The target is sex-regulated protein janus-B.

Target sequence: MASLSTIKDVDIDPSGVFKYILIEATDKATRESKMIVRGYGKCPYHADILDSVKEKETKDSKFKCVGGGRINHDNDNKKILVYGYSVGYGKADHQITVDILKKDYPEYKIEFSDEGY

Starting antibody Fv, with each chain numbered sequentially: VH: QVQLQQSGPGLVKPSQTLSLTCGISGDSITSSGVSWNWLRQSPSRGLEWLGRTQYLPQWNNDYAVSMKSRITINPDTSRNQFSLQLNSVTPEDTAVYYCARARFNGSTGFPLGIDVWGRGTLVTVSS VL: QSVLTQPPSASGTPGQRVTISCSGSSSNIGKNNVNWYQQVPGKPPKLLIYYNNKRPSGVSDRFSGSKSGTSASLAISGLQSEDEADYYCEAPDQKTDAAVFGGGTKLTVL

Here is the predicted structure of the unmutated complex.
Amino acid sequence: MASLSTIKDVDIDPSGVFKYILIEATDKATRESKMIVRGYGKCPYHADILDSVKEKETKDSKFKCVGGGRINHDNDNKKILVYGYSVGYGKADHQITVDILKKDYPEYKIEFSDEGY
Amino acid sequence: QVQLQQSGPGLVKPSQTLSLTCGISGDSITSSGVSWNWLRQSPSRGLEWLGRTQYLPQWNNDYAVSMKSRITINPDTSRNQFSLQLNSVTPEDTAVYYCARARFNGSTGFPLGIDVWGRGTLVTVSS
Amino acid sequence: QSVLTQPPSASGTPGQRVTISCSGSSSNIGKNNVNWYQQVPGKPPKLLIYYNNKRPSGVSDRFSGSKSGTSASLAISGLQSEDEADYYCEAPDQKTDAAVFGGGTKLTVL
């Protein structure tokens, strides 16, 4: 019925600075998994993002936050910076996030930073 | 040695804005692996974390749920200080206010405790 | 109400071992590390234990911490009169990205 292919790899705000999480989505039937990126300025906490995903997405999959951070989405200059961490979920592997984002934003300059630590 | 110097008025009238400033010596407000926090303490509520600002490599703020509608924390890199503004205060906001530095693990992002504290500023909210 | 629960008081005699408990939930202590602070009256809190069981430089090895499930414990061995203080536990909370504290434990040394 529903499969991992029906779940977008990326769903982030079109611009601005917002919290994001890296999620392992696992299909309950096949046990296959993929990493997905979610981030929204309307979510003041990383846990709000996970709750939103669990509420909106198919119940045929499980969603596990494997870390968080922030995204600076500069749409005007076609730049994305991935950085920071979640106090509760830890720092995401931002390289994974960047690799996923490049597929959806092939013309962007997409970087990550582990600086500030 | 890192030291935090607090300043601001000790008496604020109800419905007004509480404003405090914390100067940093012996460290930079943009230093990696740290965050700059405001806390308060009262007999009725104990210790409460209010919020923080940190440089990652952009300024990022986090606020306690209970304070989110009323609180602002601003860094000032040119003065190496950060401020607290708490709007619409009531007598329940009477407390000793602390600024503080917290550390975190740069690889994992997990906090490592609040290792430097200001000496505290008693703020009384009363007519 | 404090988010983490501590007994309001504890007591002991010099030389004894005293423990102070801290109870939380799956969103804080259950998923995250615990820190402890000592507060002598009239002074700000001082970091005593971080990352469940680590001591900052200058903190006596008479202080130790542990964590199990959603609870944490501070132990003070060889109790001394100087240990008379308030003790607070603290942990990050996953739901709110916040630091949450216990209500504090007043330790009296007889």

Every structure and every effect on binding described here comes from computation, not from experiment.

The first mutant combines heavy-chain G106->M with light-chain Q94->M. The glycine only grazes target K91 and Y117, while the glutamine lies against target G88 and Y89 and hydrogen-bonds to the G88 backbone. The pair is predicted to be damaging, so the starting design remains the incumbent. M106 reaches target E115, and M94 keeps the packing but loses the hydrogen bond, which may cost more than the added contact repays.

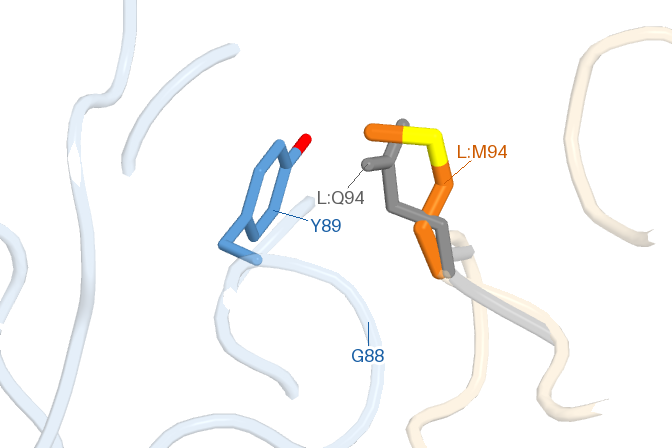
Light-chain Q94->M beside target G88 and Y89, with the old side chain gray, the new one orange and target residues blue. Throughout, dashed lines are the polar contacts of just the one model drawn; the discussion ignores those that don't recur across predictions.

Next come heavy-chain F104->V/G109->Y and light-chain P92->W. F104 rests on target Y85, G109 skims Y85, S86 and K91, and P92 meets V87. The prediction is severely damaging. No reliable binding pose emerges, so new contacts cannot be read, though two large rings replacing small residues could crowd the interface.

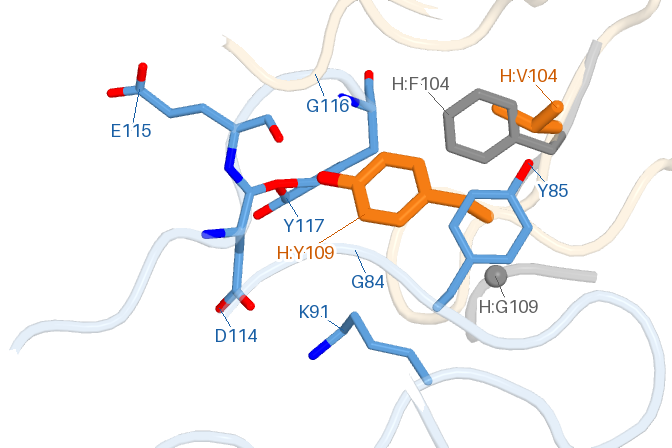
Heavy-chain F104->V/G109->Y laid onto the incumbent's pose, near target Y85, K91 and D114 to Y117.

Heavy-chain F104->W alone enlarges the ring resting on target Y85. It is predicted to be tolerated, with no real change, and is not kept. Tryptophan covers the same tyrosine and apparently does the same job, while heavy-chain L56 loses touch with target G116.

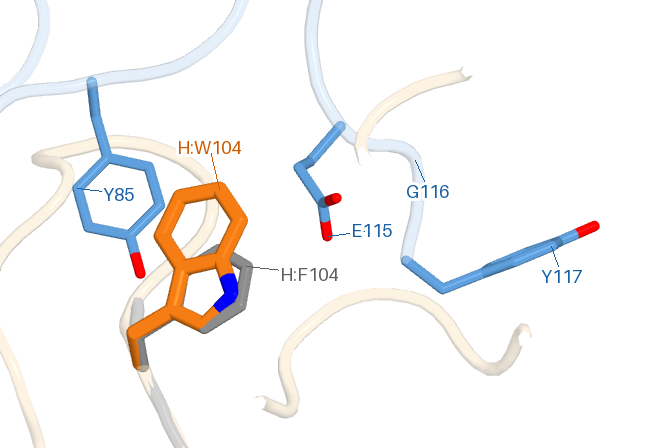
Heavy-chain F104->W with target Y85, E115, G116 and Y117.

The same substitution returns in heavy-chain S35->T/F104->W with light-chain N32->L. F104 sits on target Y85, S35 has no steady target contact, and N32 only brushes V87 and G88. Predicted to be advantageous, this mutant becomes the incumbent. W104 contacts target Y85 and E115, T35 just reaches Y85, and L32 settles against G88. The heavy-chain G106 backbone gains a hydrogen bond to target K91, although heavy-chain L56 again leaves G116. Since W104 alone changes little, the benefit probably requires one or both of its companions.

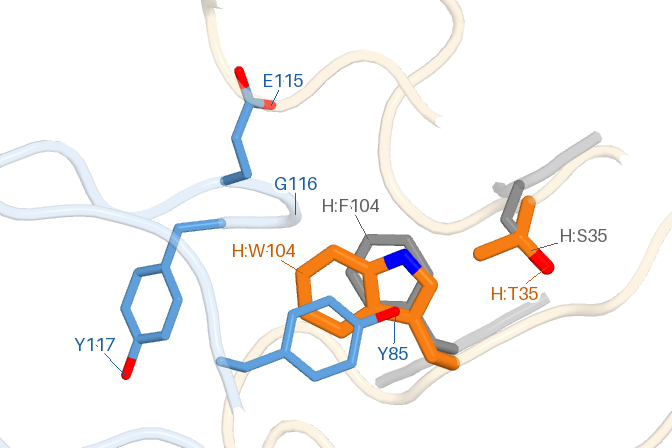
Heavy-chain S35->T/F104->W near target Y85 and E115 to Y117.

Heavy-chain P57->V replaces a CDR-H2 proline that leans on target Y83 and E115. The substitution is predicted to be advantageous and is carried forward. Valine packs against Y83 alone. Nearby, heavy-chain L56 shifts from target Y83 to G84, and heavy-chain N60 loses its hydrogen bond to target R70. These contacts do not explain the gain; removing proline's backbone constraint may let the loop sit more comfortably.

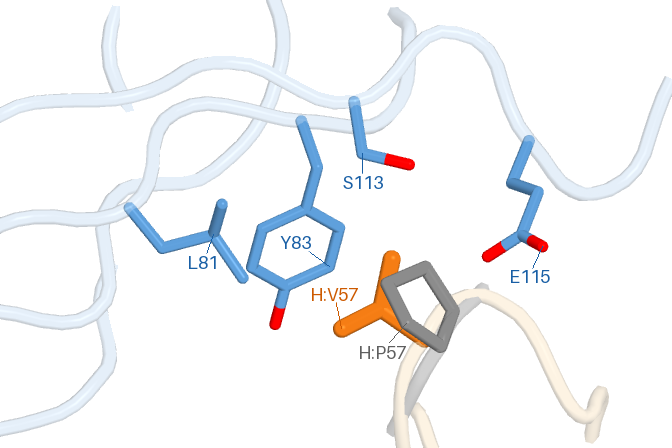
Heavy-chain P57->V among target L81, Y83, S113 and E115.

Heavy-chain W104->F/G106->I is then paired with light-chain Q94->E. In the incumbent, W104 spans target Y85, G116 and Y117, G106 grazes K91 and Y117, and Q94 lies on G88 and Y89, bonding to the G88 backbone. This combination is predicted to be damaging. F104 gives up G116, I106 meets Y117, and E94 packs without the hydrogen bond. Charged glutamate lacks glutamine's amide donor, a plausible cause, although both this mutant and the first also replace G106.

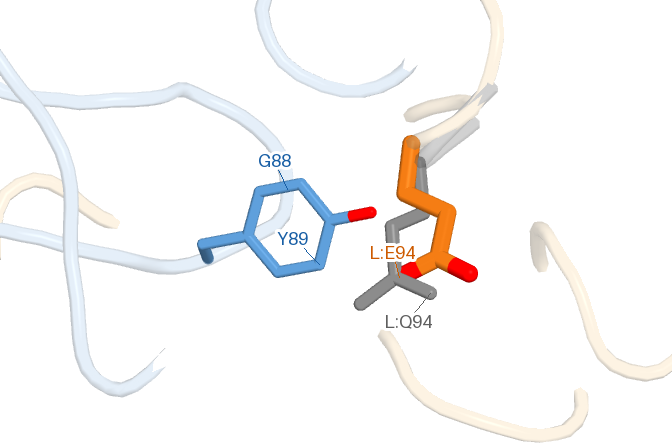
Light-chain Q94->E next to target G88 and Y89.

Heavy-chain N60->V and light-chain Q94->L exchange amides for hydrocarbons. N60 touches target R70 and hydrogen-bonds to Y83, while Q94 holds G88 and Y89. The computed effect is strongly damaging. The antibody adopts another pose, with V60 against target Y83 and L94 against Y45 and V87, plus a backbone hydrogen bond from L94 to K19. The amides' directional bonds probably help fix the original orientation.

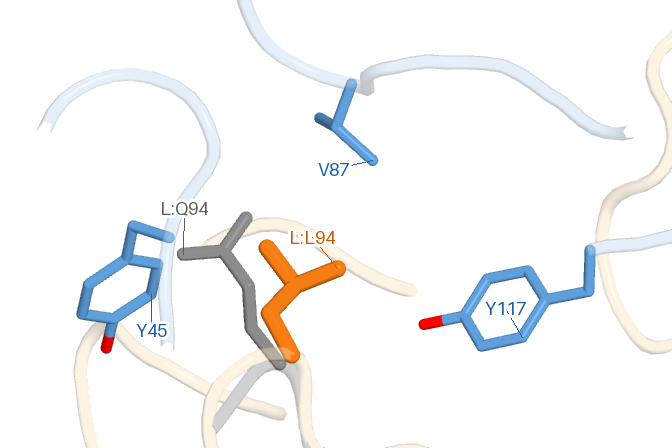
Light-chain Q94->L with target Y45, V87 and Y117, the incumbent laid onto the new pose.

Heavy-chain L56->P alters a CDR-H2 leucine lying across target G84, Y85 and G116. On its own, this is predicted to be highly damaging. P56 contacts E115 and G116, heavy-chain Q54 moves its packing from target Y85 to Y117, and heavy-chain R52 also engages Y117. Proline's short, rigid ring seems to disrupt the fit around Y85.

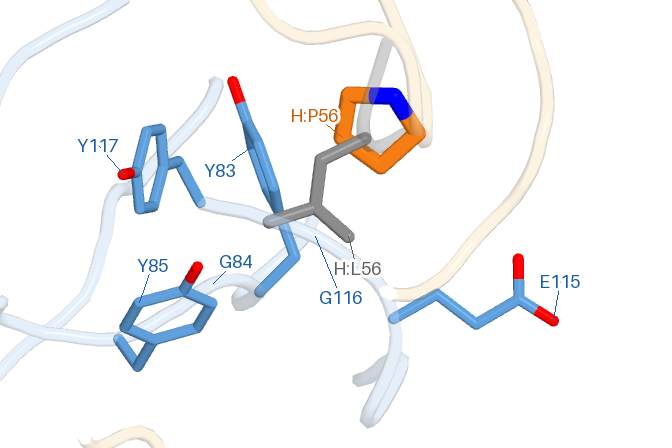
Heavy-chain L56->P with target Y83 to Y85 and E115 to Y117.

In the same loop, heavy-chain Q54->V/N60->I changes the glutamine that packs and hydrogen-bonds with target Y85 and the asparagine that touches R70 and bonds to Y83. The mutant is predicted to be severely damaging. In an altered pose, V54 scarcely reaches Y117 and I60 lies on N72, L81 and Y83. Neither side chain can hydrogen-bond to a tyrosine, which likely contributes.

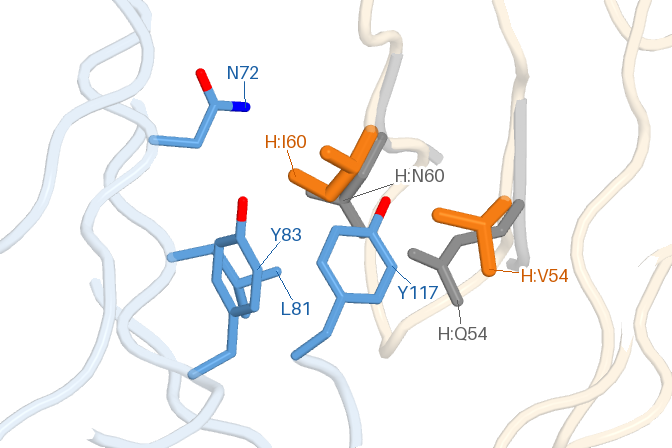
Heavy-chain Q54->V/N60->I with target N72, L81, Y83 and Y117, the incumbent laid onto the new pose.

Heavy-chain V57->T/W104->L replaces the valine on target Y83 and the tryptophan on Y85, G116 and Y117. Together they are predicted to be tolerated, and the incumbent stays. T57 only skims L81, Y83 and S113, L104 retains Y85, and heavy-chain L56 returns from G84 to Y83. An aromatic ring at 104 thus appears dispensable in this setting.

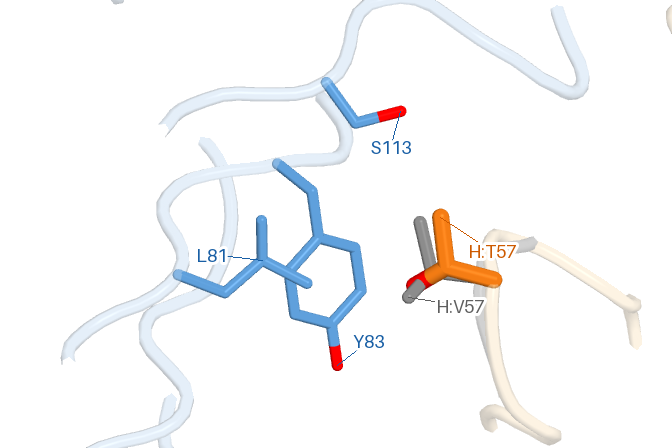
Heavy-chain V57->T near target L81, Y83 and S113.

Heavy-chain S32->T adds a methyl group to a CDR-H1 serine touching target G116. Predicted binding is essentially unchanged, so the substitution is tolerated but not adopted. Threonine makes the same contact, and its methyl seems to find nothing new.

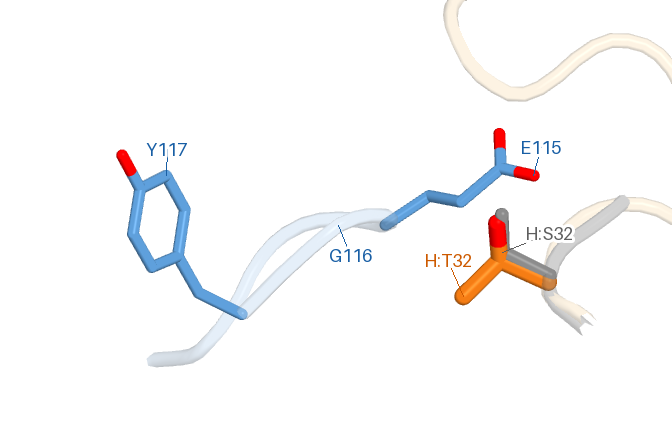
Heavy-chain S32->T beside target E115, G116 and Y117.

Another mutant joins heavy-chain N60->D to light-chain A98->G. N60 lies against target R70 and hydrogen-bonds to Y83, whereas A98 makes no lasting target contact. The pair is predicted to be advantageous and enters the incumbent. D60 packs against R70 and Y83, keeps the hydrogen bond and adds a salt bridge to R70, while G98 brushes V87. Heavy-chain L56 trades target G84 for Y83, heavy-chain V57 gains L81, and light-chain D97 now also packs against H46. Adding a complementary charge while keeping asparagine's shape is a likely explanation, but glycine's share cannot be separated.

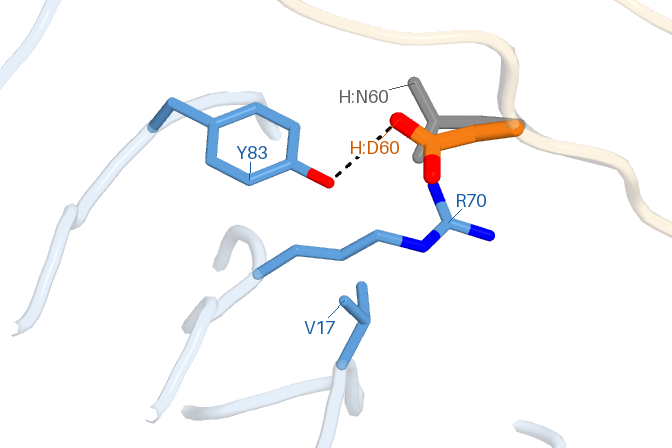
Heavy-chain N60->D with target V17, R70 and Y83.

Heavy-chain L56->T now accompanies light-chain T96->V/D97->Y. L56 covers target Y83 and Y85, and T96 grazes Y45. D97 forms a salt bridge with target K19, rests on Y45 and H46, and hydrogen-bonds to the H46 backbone and side chain. The predicted result is heavily damaging. Y97 retains only Y45, V96 still just grazes it, and T56 hardly reaches Y83 and E115. Heavy-chain Q58 gains a hydrogen bond to Y83, apparently too little to offset the lost polar network and leucine packing.

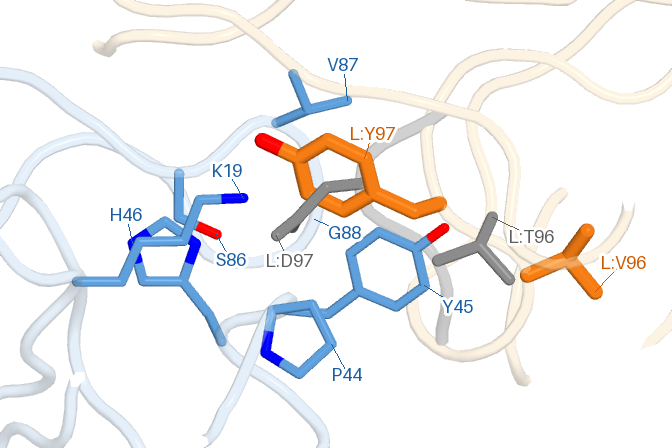
Light-chain T96->V/D97->Y near target K19, Y45, H46 and V87.

Heavy-chain V57->P/W104->Y with light-chain L32->N restores two starting residues and tries another ring. V57 contacts target L81 and Y83, W104 contacts Y85 and G116, and L32 contacts G88. This set is predicted to be damaging. P57 keeps both partners and adds E115, but Y104 holds only Y85 and N32 merely skims V87 and G88. The loss fits the earlier preference for valine over proline, and thinner packing elsewhere may add to it.

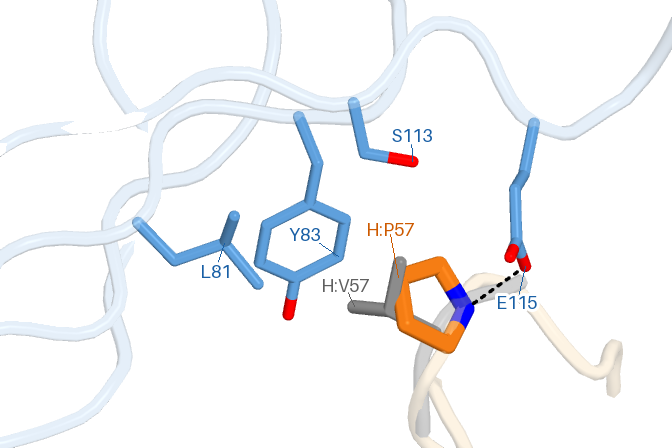
Heavy-chain V57->P among target L81, Y83, S113 and E115.

Heavy-chain L56->V/D60->L/G106->V changes the leucine on target Y83 and Y85, the aspartate bonded to R70 and Y83, and the glycine grazing K91, G116 and Y117. It is predicted to be strongly damaging. V56 shifts to E115 and G116, L60 keeps only packing with Y83, and V106 finds no steady partner. The backbone hydrogen bond from heavy-chain N61 to target R70 also disappears, as do the contacts of heavy-chain Q58 with V17 and P111 with V87. Releasing R70 and shortening the side chain at 56 may both contribute.

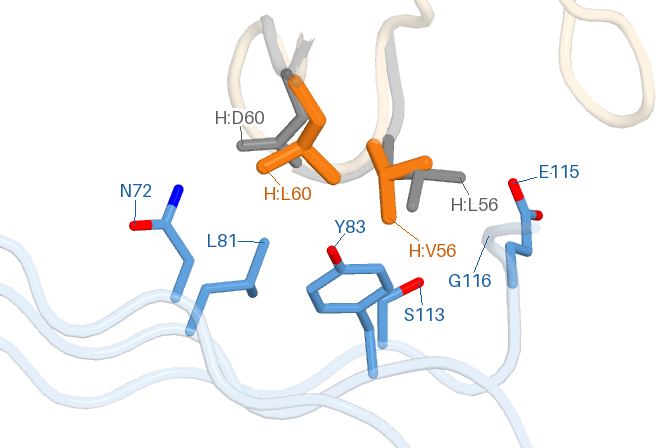
Heavy-chain L56->V/D60->L with target N72, Y83, E115 and G116, the incumbent laid onto the new pose.

The best design carries heavy-chain S35->T/P57->V/N60->D/F104->W and light-chain N32->L/A98->G. Its interface is modelled with confidence, and it is predicted to bind far better than the starting antibody.

Final sequence: VH: QVQLQQSGPGLVKPSQTLSLTCGISGDSITSSGVTWNWLRQSPSRGLEWLGRTQYLVQWDNDYAVSMKSRITINPDTSRNQFSLQLNSVTPEDTAVYYCARARWNGSTGFPLGIDVWGRGTLVTVSS VL: QSVLTQPPSASGTPGQRVTISCSGSSSNIGKLNVNWYQQVPGKPPKLLIYYNNKRPSGVSDRFSGSKSGTSASLAISGLQSEDEADYYCEAPDQKTDGAVFGGGTKLTVL

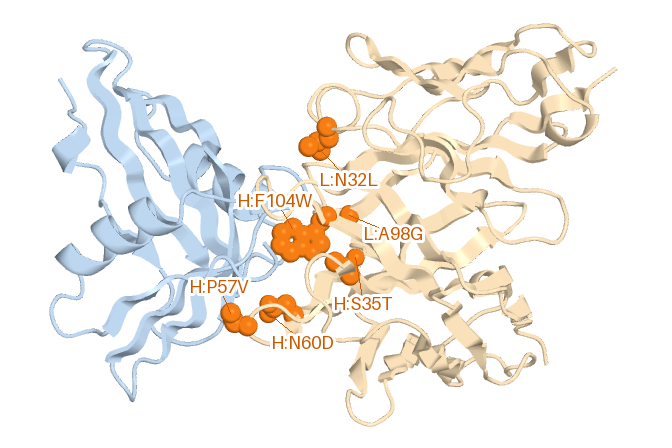
The final complex, with the target pale blue, the antibody pale orange and side chains that differ from the start as orange spheres.

The predictions favor a binder that surrounds target Y83 and Y85 with both packing and hydrogen bonds. On the heavy chain, that means glutamine at 54, leucine at 56, valine rather than proline at 57, and a sizeable hydrophobic residue such as tryptophan at 104. They also favor acidic partners for target R70 and K19, supplied by heavy-chain D60 and D62 and by light-chain D97, which additionally bonds to target H46. Around target G88, the preferred design pairs a hydrogen-bonding glutamine at light-chain 94 with leucine at light-chain 32.

The clearest thing to avoid is proline at heavy-chain 56. The predictions also disfavor hydrophobic replacements at heavy-chain 54 and 60 or light-chain 94 and 97, and added bulk at heavy-chain G106 and G109, though those lessons come only from combined substitutions.